The starting design is a nanobody with no settled place on its target, a cupin type-2 domain-containing protein from the Terrabacteria group. The modelled complex is too uncertain to say which residues meet. All structures and changes in binding described here are computed predictions, not measurements.

The target sequence: MQIDPHTPTTKNPPEQFTGDVWLDRIAFPRDPGQRMVVAKVRFAPGARTAWHSHAHGQTLHIAEGTAWVKSRGGPKVEAHAGQTLYCPPNEQHWHGASADSFMEHLAMLDNADDPATTTTWLEHVTDDEYLTG

The starting nanobody: EVQLVESGGGVVQPGRSLRLSCAASGFTVSDYFMHWVRQAPGKGLEWIGWIFGDGITFYNPSLKSLVTISRDDSTNTLYLQMNSLRAEDTAIYYCARDDGRTLTFTLDYWGKGTLVTVSS

Residues are numbered sequentially along each chain, without an antibody numbering scheme. Each trial mutates the reference, meaning the best design so far, and is compared with it.

What does Phe58Lys + Leu103Met do? It puts a positive charge in the binder's CDR2 loop and a more flexible hydrophobic side chain in CDR3, at positions with no known partners. Predicted binding is about the same. The nanobody still has no reliable placement, and neither mutation is kept.

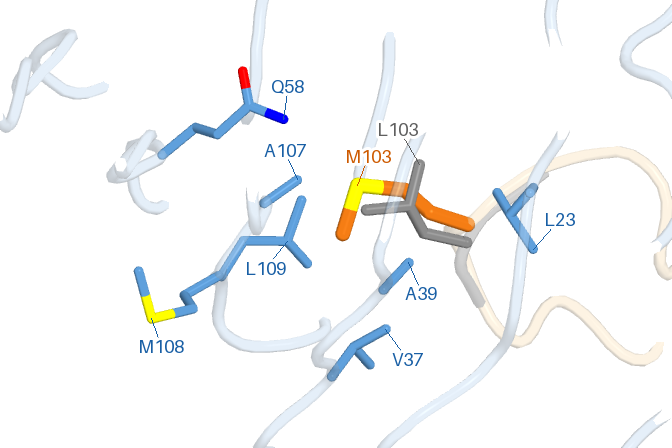
Leu103Met, with the old side chain in gray, the new one in orange and target residues, including Leu23, Gln58 and Ala107, in blue. Each close-up shows one of several predicted models, with close polar atoms joined by dashes; the text follows the consensus of the predictions, so the two can differ.

How does Phe52Ile fare? This CDR2 mutation trades an aromatic ring, whose contacts are unknown, for a branched aliphatic group. It is predicted to be harmless but no help, and the pose remains uncertain.

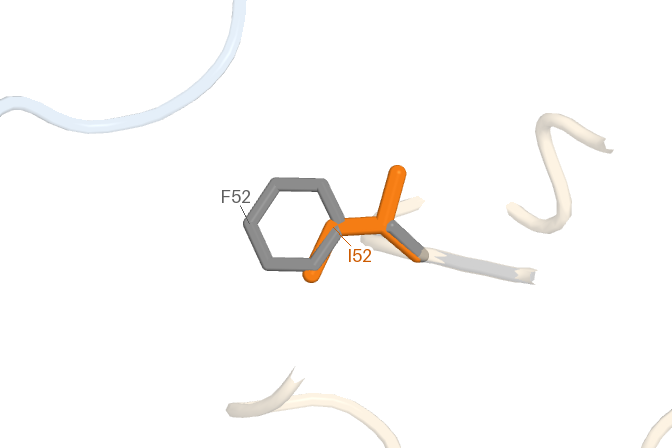
Phe52Ile, with the old binder laid onto the new pose and no target residue close enough to draw.

What about Phe52Ile + Phe58Tyr + Asp98Gln? The same isoleucine now comes with an added hydroxyl in CDR2 and the removal of a negative charge from CDR3, again with no established contacts. This design is expected to be a weaker binder. It has no dependable pose to show why.

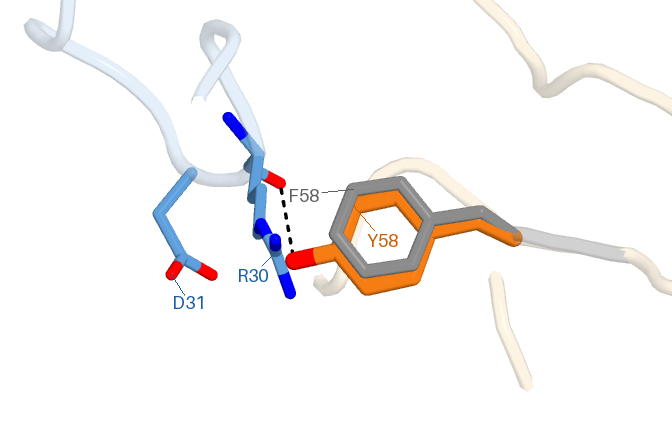
Phe58Tyr near target Arg30 and Asp31, with the old binder laid onto the new pose.

What does Phe58Tyr do alone? Adding the hydroxyl leaves predicted binding essentially unchanged and the placement unresolved. Since Phe52Ile is also neutral alone, Asp98Gln becomes the likeliest cause of the previous loss, although an effect of the combination is possible.

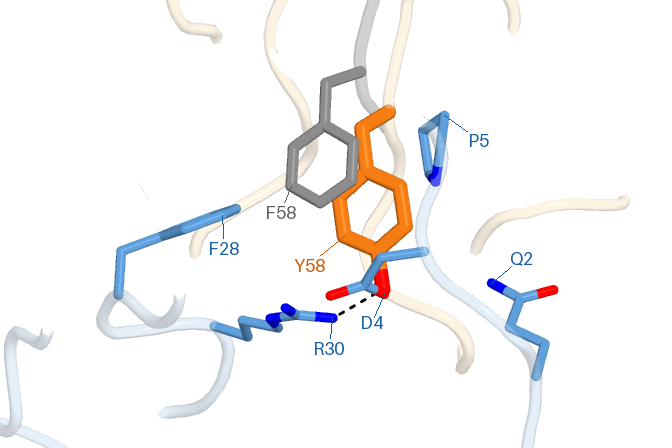
Phe58Tyr beside target Asp4, Pro5, Phe28 and Arg30.

How does CDR3 respond to Leu103Met + Thr104Ser + Phe105Asn? These neighbours have no assigned contacts, and the mutations make their stretch of loop less bulky and more polar. The design is predicted to bind about as well as the reference. With neither one clearly docked, that says little about what a formed interface would tolerate.

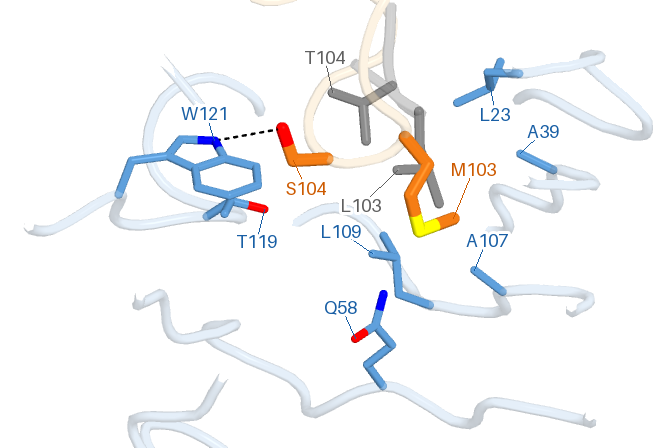
Leu103Met + Thr104Ser with target Leu23, Gln58, Thr119 and Trp121.

What follows from Phe33Tyr + Leu103Arg? A CDR1 ring gains a hydroxyl and the CDR3 leucine gives way to a long, positive side chain, with the old partners of both unknown. The pair is predicted to impair binding. No trustworthy pose emerges to explain the loss, and neither mutation can be singled out.

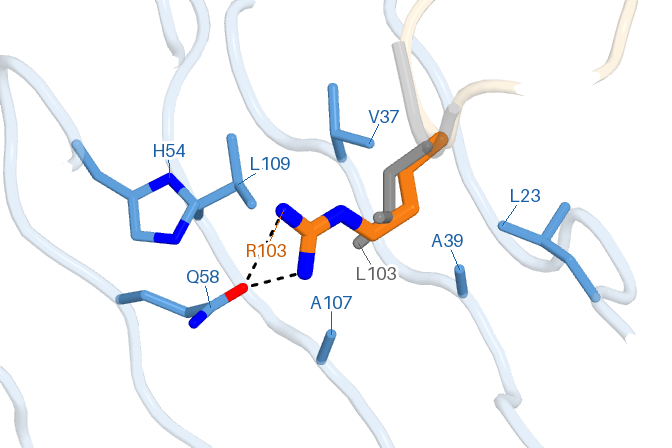
Leu103Arg among target Leu23, Val37, His54 and Gln58.

Does Phe52Asn make a difference? Replacing this CDR2 ring with a small polar amide has no appreciable effect on predicted binding. The nanobody's position stays in doubt, and the starting design remains the reference.

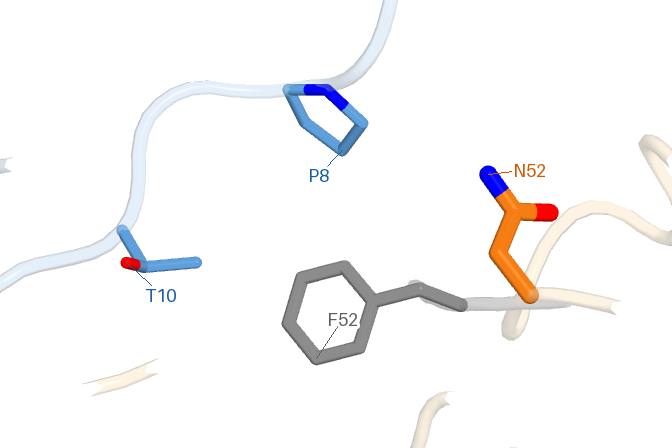
Phe52Asn near target Pro8 and Thr10.

What happens with Leu103Tyr + Thr104Asp? Two CDR3 residues without defined partners become an aromatic and an acid. The design is predicted to bind more tightly and becomes the reference.

It also has a credible pose. Binder Tyr103 sits in a pocket formed by target Phe17, Leu23, Val41, His54, Gln58, Ala107 and Trp121, and hydrogen bonds to His52, His54 and Gln58. Binder Asp104 hydrogen bonds to target Thr119. A broad ring plausibly fills this partly aromatic, partly polar pocket better than leucine, but the trial does not separate the two mutations.

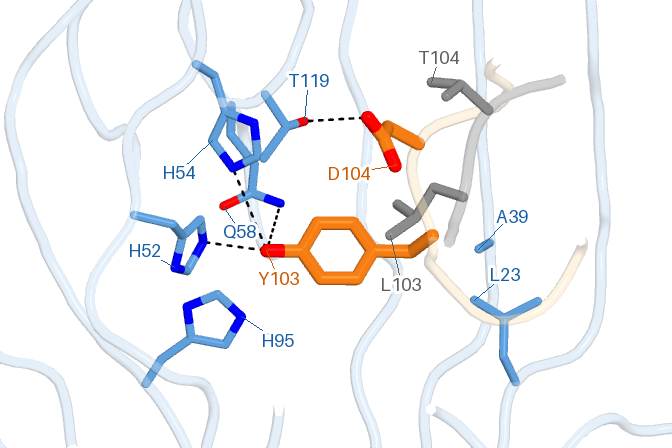
Leu103Tyr + Thr104Asp with target His52, His54, Gln58 and Thr119.

How does this reference take Asp98Glu + Tyr103Met + Phe105Asn? Besides Tyr103 in its pocket, this alters binder Asp98, which forms a salt bridge with target Arg25, and binder Phe105, which lies against target Arg25, Phe28, Pro29 and Val37 and makes a backbone hydrogen bond to Asn111. The modelled interface deteriorates, and the pose becomes uncertain again. Losing both rings probably removes useful packing, though the longer acid may contribute.

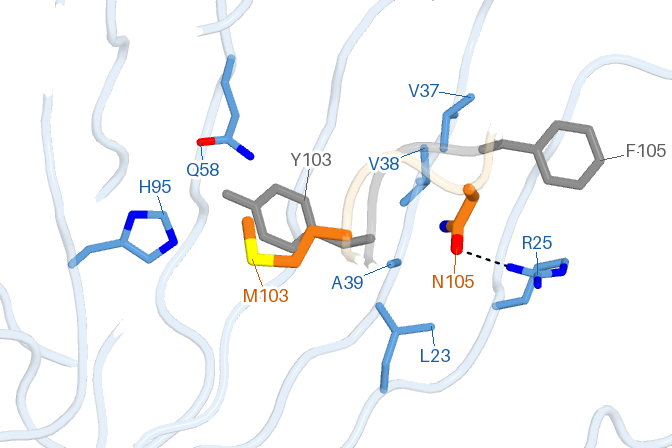
Tyr103Met + Phe105Asn with target Leu23, Arg25, Val37 and Gln58.

What is the effect of Phe52Thr, where the binder's ring rests on target Pro8? Predicted binding holds steady, and the reference stands. Threonine still touches Pro8, with small contact shifts elsewhere, so this spot apparently does not require a large side chain.

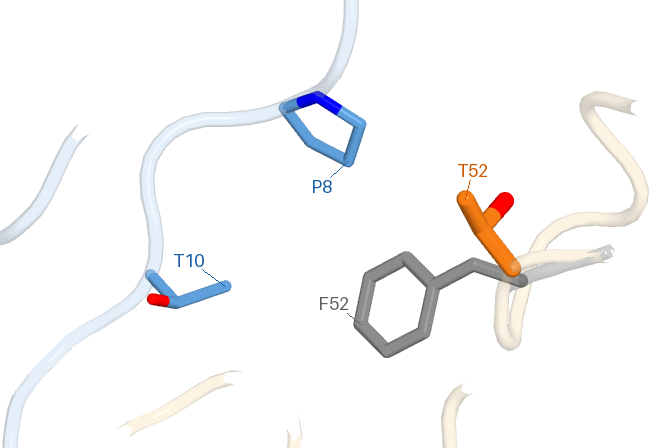
Phe52Thr beside target Pro8 and Thr10.

And Gly100Glu? This CDR3 glycine makes a backbone hydrogen bond to target Thr10. The mutation is predicted to be harmless, with no gain to carry forward. Glutamate keeps the same bond and adds no contact, which suggests that the main chain does the work here.

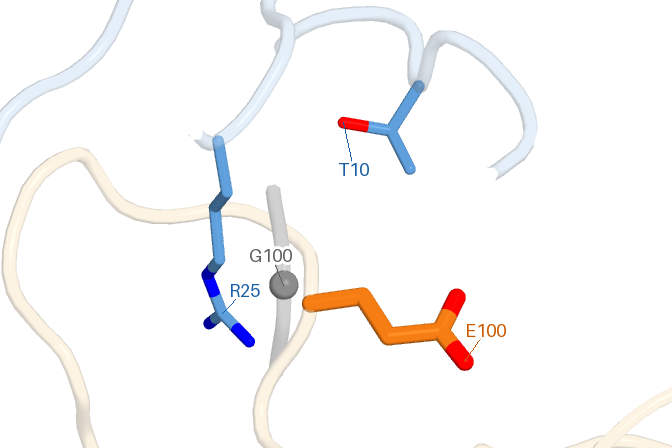
Gly100Glu near target Thr10 and Arg25.

What comes of Phe58Tyr + Asp98Gln + Phe105Trp? Binder Phe58 contacts target Asp4, Pro5, Phe28 and Arg30, binder Asp98 pairs with target Arg25, and binder Phe105 covers the patch around target Phe28 and Pro29. The design is predicted to bind far more weakly and can no longer be placed reliably. Glutamine cannot form the salt bridge and tryptophan may fit the patch poorly, but their shares of the loss are unclear.

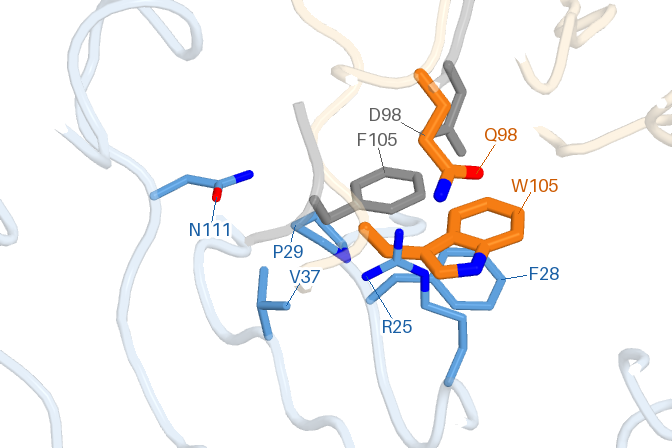
Asp98Gln + Phe105Trp with target Arg25, Phe28, Pro29 and Asn111.

What if the side chains get smaller, with Asp98Ser + Phe105Gly? The old residues again supply the salt bridge to target Arg25 and the ring against target Phe28 and Pro29. This pair is predicted to be very harmful, and the defined pose disappears. Removing charge and packing together is a likely reason, and glycine may also loosen the loop.

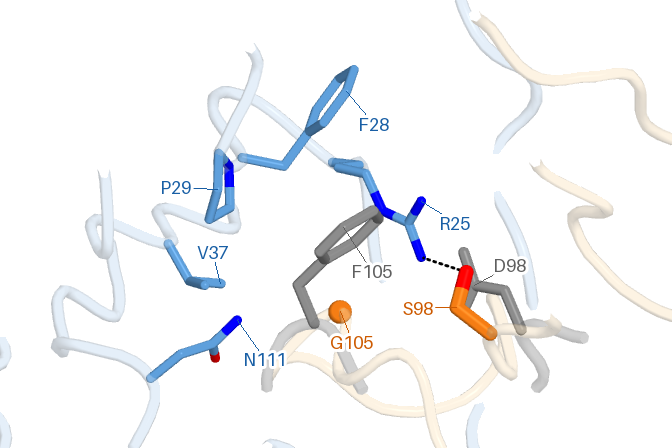
Asp98Ser + Phe105Gly with target Arg25, Phe28, Pro29 and Val37.

What does Phe105Trp do by itself? The phenylalanine touches target Arg25, Phe28, Pro29 and Val37. Enlarging it is predicted to impair binding, though less than the triple mutation that included it. Tryptophan still reaches Arg25, Phe28 and Val37, but loses Pro29 and the backbone hydrogen bond to target Asn111. The bigger ring probably shifts how the loop sits, so extra hydrophobic surface brings no benefit.

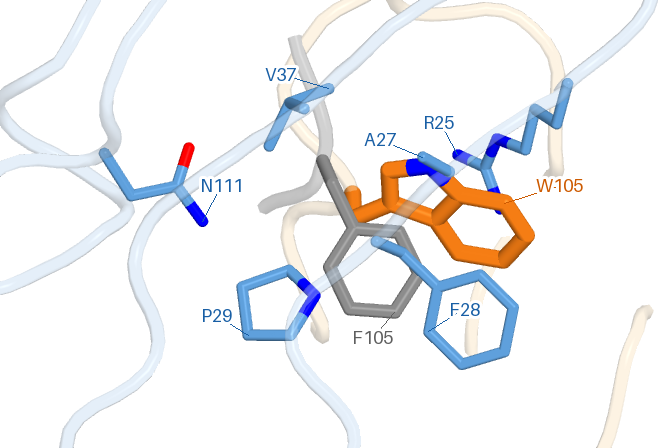
Phe105Trp among target Arg25, Phe28, Pro29, Val37 and Asn111.

How much does Tyr103Phe matter? It removes the hydroxyl from the binder's pocket residue, which hydrogen bonds to target His52, His54 and Gln58. The design is expected to be about as strong a binder, and tyrosine stays in the reference. Phenylalanine lacks those bonds but nestles against target Phe17, Thr49, His52, His54, His95, Ala107 and Trp121. The ring seems more important than its hydroxyl, perhaps because buried hydrogen bonds only just repay the cost of taking a polar group out of water.

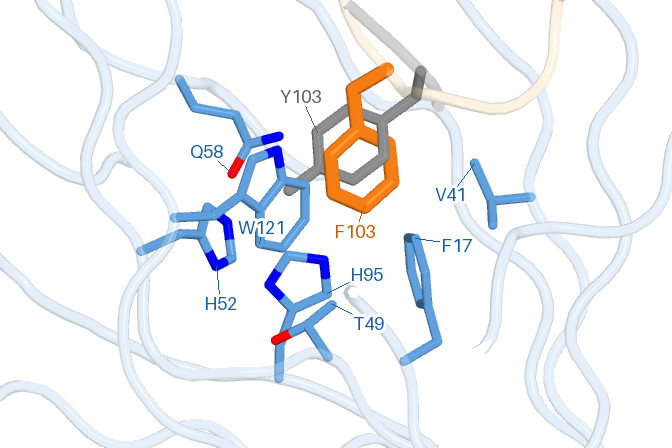
Tyr103Phe with target Phe17, Thr49, His52, His95 and Trp121.

What does Arg101Gly + Thr102Phe + Asp104Ser do to CDR3? Binder Arg101 leans on target Pro13 and forms a salt bridge with Glu15. Binder Thr102 only grazes target Asn12, Gln16 and Leu23, while binder Asp104 hydrogen bonds to target Thr119. The modelled interface improves greatly, and all three mutations enter the reference.

Binder Phe102 now contacts target Lys11, Asn12, Pro13, Phe17, Val21, Trp22, Leu23 and Val41. Gly101 brushes target Arg25, and Ser104 rests against target Thr118. Elsewhere, binder Glu46 is no longer close to the like-charged target Asp31, while binder Trp47 loses a backbone hydrogen bond with target Arg30. Burying a ring against a largely hydrophobic surface plausibly outweighs the lost polar contacts, with glycine perhaps letting the loop adjust, but no mutation here is tested alone.

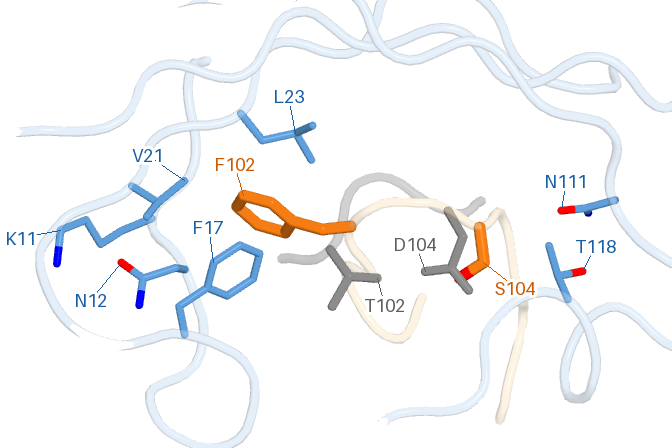
Thr102Phe + Asp104Ser with target Lys11, Phe17, Val21, Leu23 and Thr118.

How does Thr106Tyr compare? This CDR3 threonine touches target Pro115 and Ala116 and hydrogen bonds to the proline's backbone. The mutation is predicted to improve binding and is kept. Tyrosine gives up that bond but still lies against both helical residues, possibly covering them better with its flat ring. The loop may also settle differently, since binder Gly101 gains a backbone hydrogen bond to target Arg25 and binder Tyr103 gains packing against target Thr119.

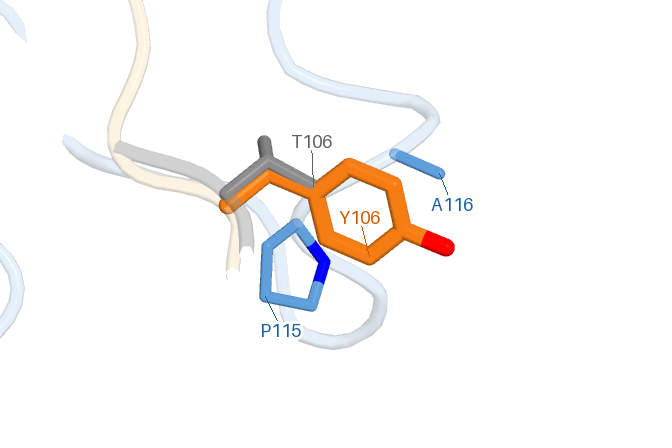
Thr106Tyr beside target Pro115 and Ala116.

The best design overall carries Arg101Gly + Thr102Phe + Leu103Tyr + Thr104Ser + Thr106Tyr relative to the start, all in CDR3. Its interface is modelled with confidence, and it is expected to be a far stronger binder than the starting nanobody.

Its sequence: EVQLVESGGGVVQPGRSLRLSCAASGFTVSDYFMHWVRQAPGKGLEWIGWIFGDGITFYNPSLKSLVTISRDDSTNTLYLQMNSLRAEDTAIYYCARDDGGFYSFYLDYWGKGTLVTVSS

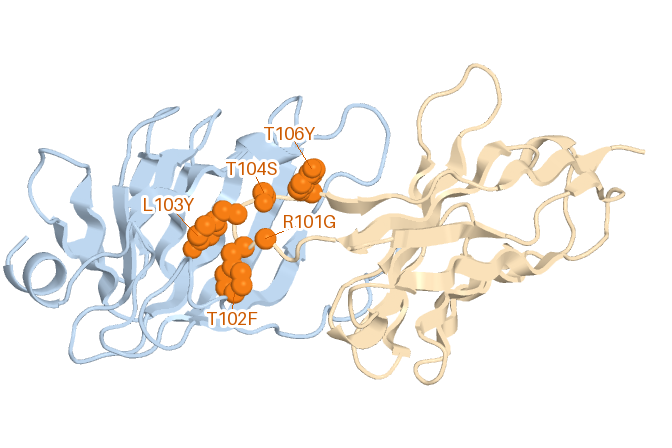
The whole final complex, with the target in pale blue, the binder in pale orange and side chains that differ from the start as orange spheres.

Against this target, the predictions favor a CDR3 rich in aromatic rings, each with its own surface to cover. Binder Phe102 lies against the hydrophobic area around target Phe17, Val21 and Leu23. Position 103 fills the histidine-lined pocket, where tyrosine and phenylalanine fare alike when compared, and in the best design tyrosine hydrogen bonds to target His95 and His105. Binder Phe105 covers target Phe28 and Pro29, and binder Tyr106 covers target Pro115 and Ala116. Small residues at 101 and 104 accompany these rings, and Asp98 pairs with target Arg25.

Outside CDR3, binder Phe33, Trp50, Phe52 and Ile56 gather around target Pro8, while binder Trp47 and Phe58 meet target Phe28 and Arg30. Binder positions 52 and 100 tolerate the substitutions tried but gain nothing from them. The predictions argue against enlarging Phe105 to tryptophan or stripping the rings from 103 and 105, though ring removal is seen only in combinations. They also favor keeping Asp98: it is never mutated alone, but every design that replaces it is predicted to bind more weakly.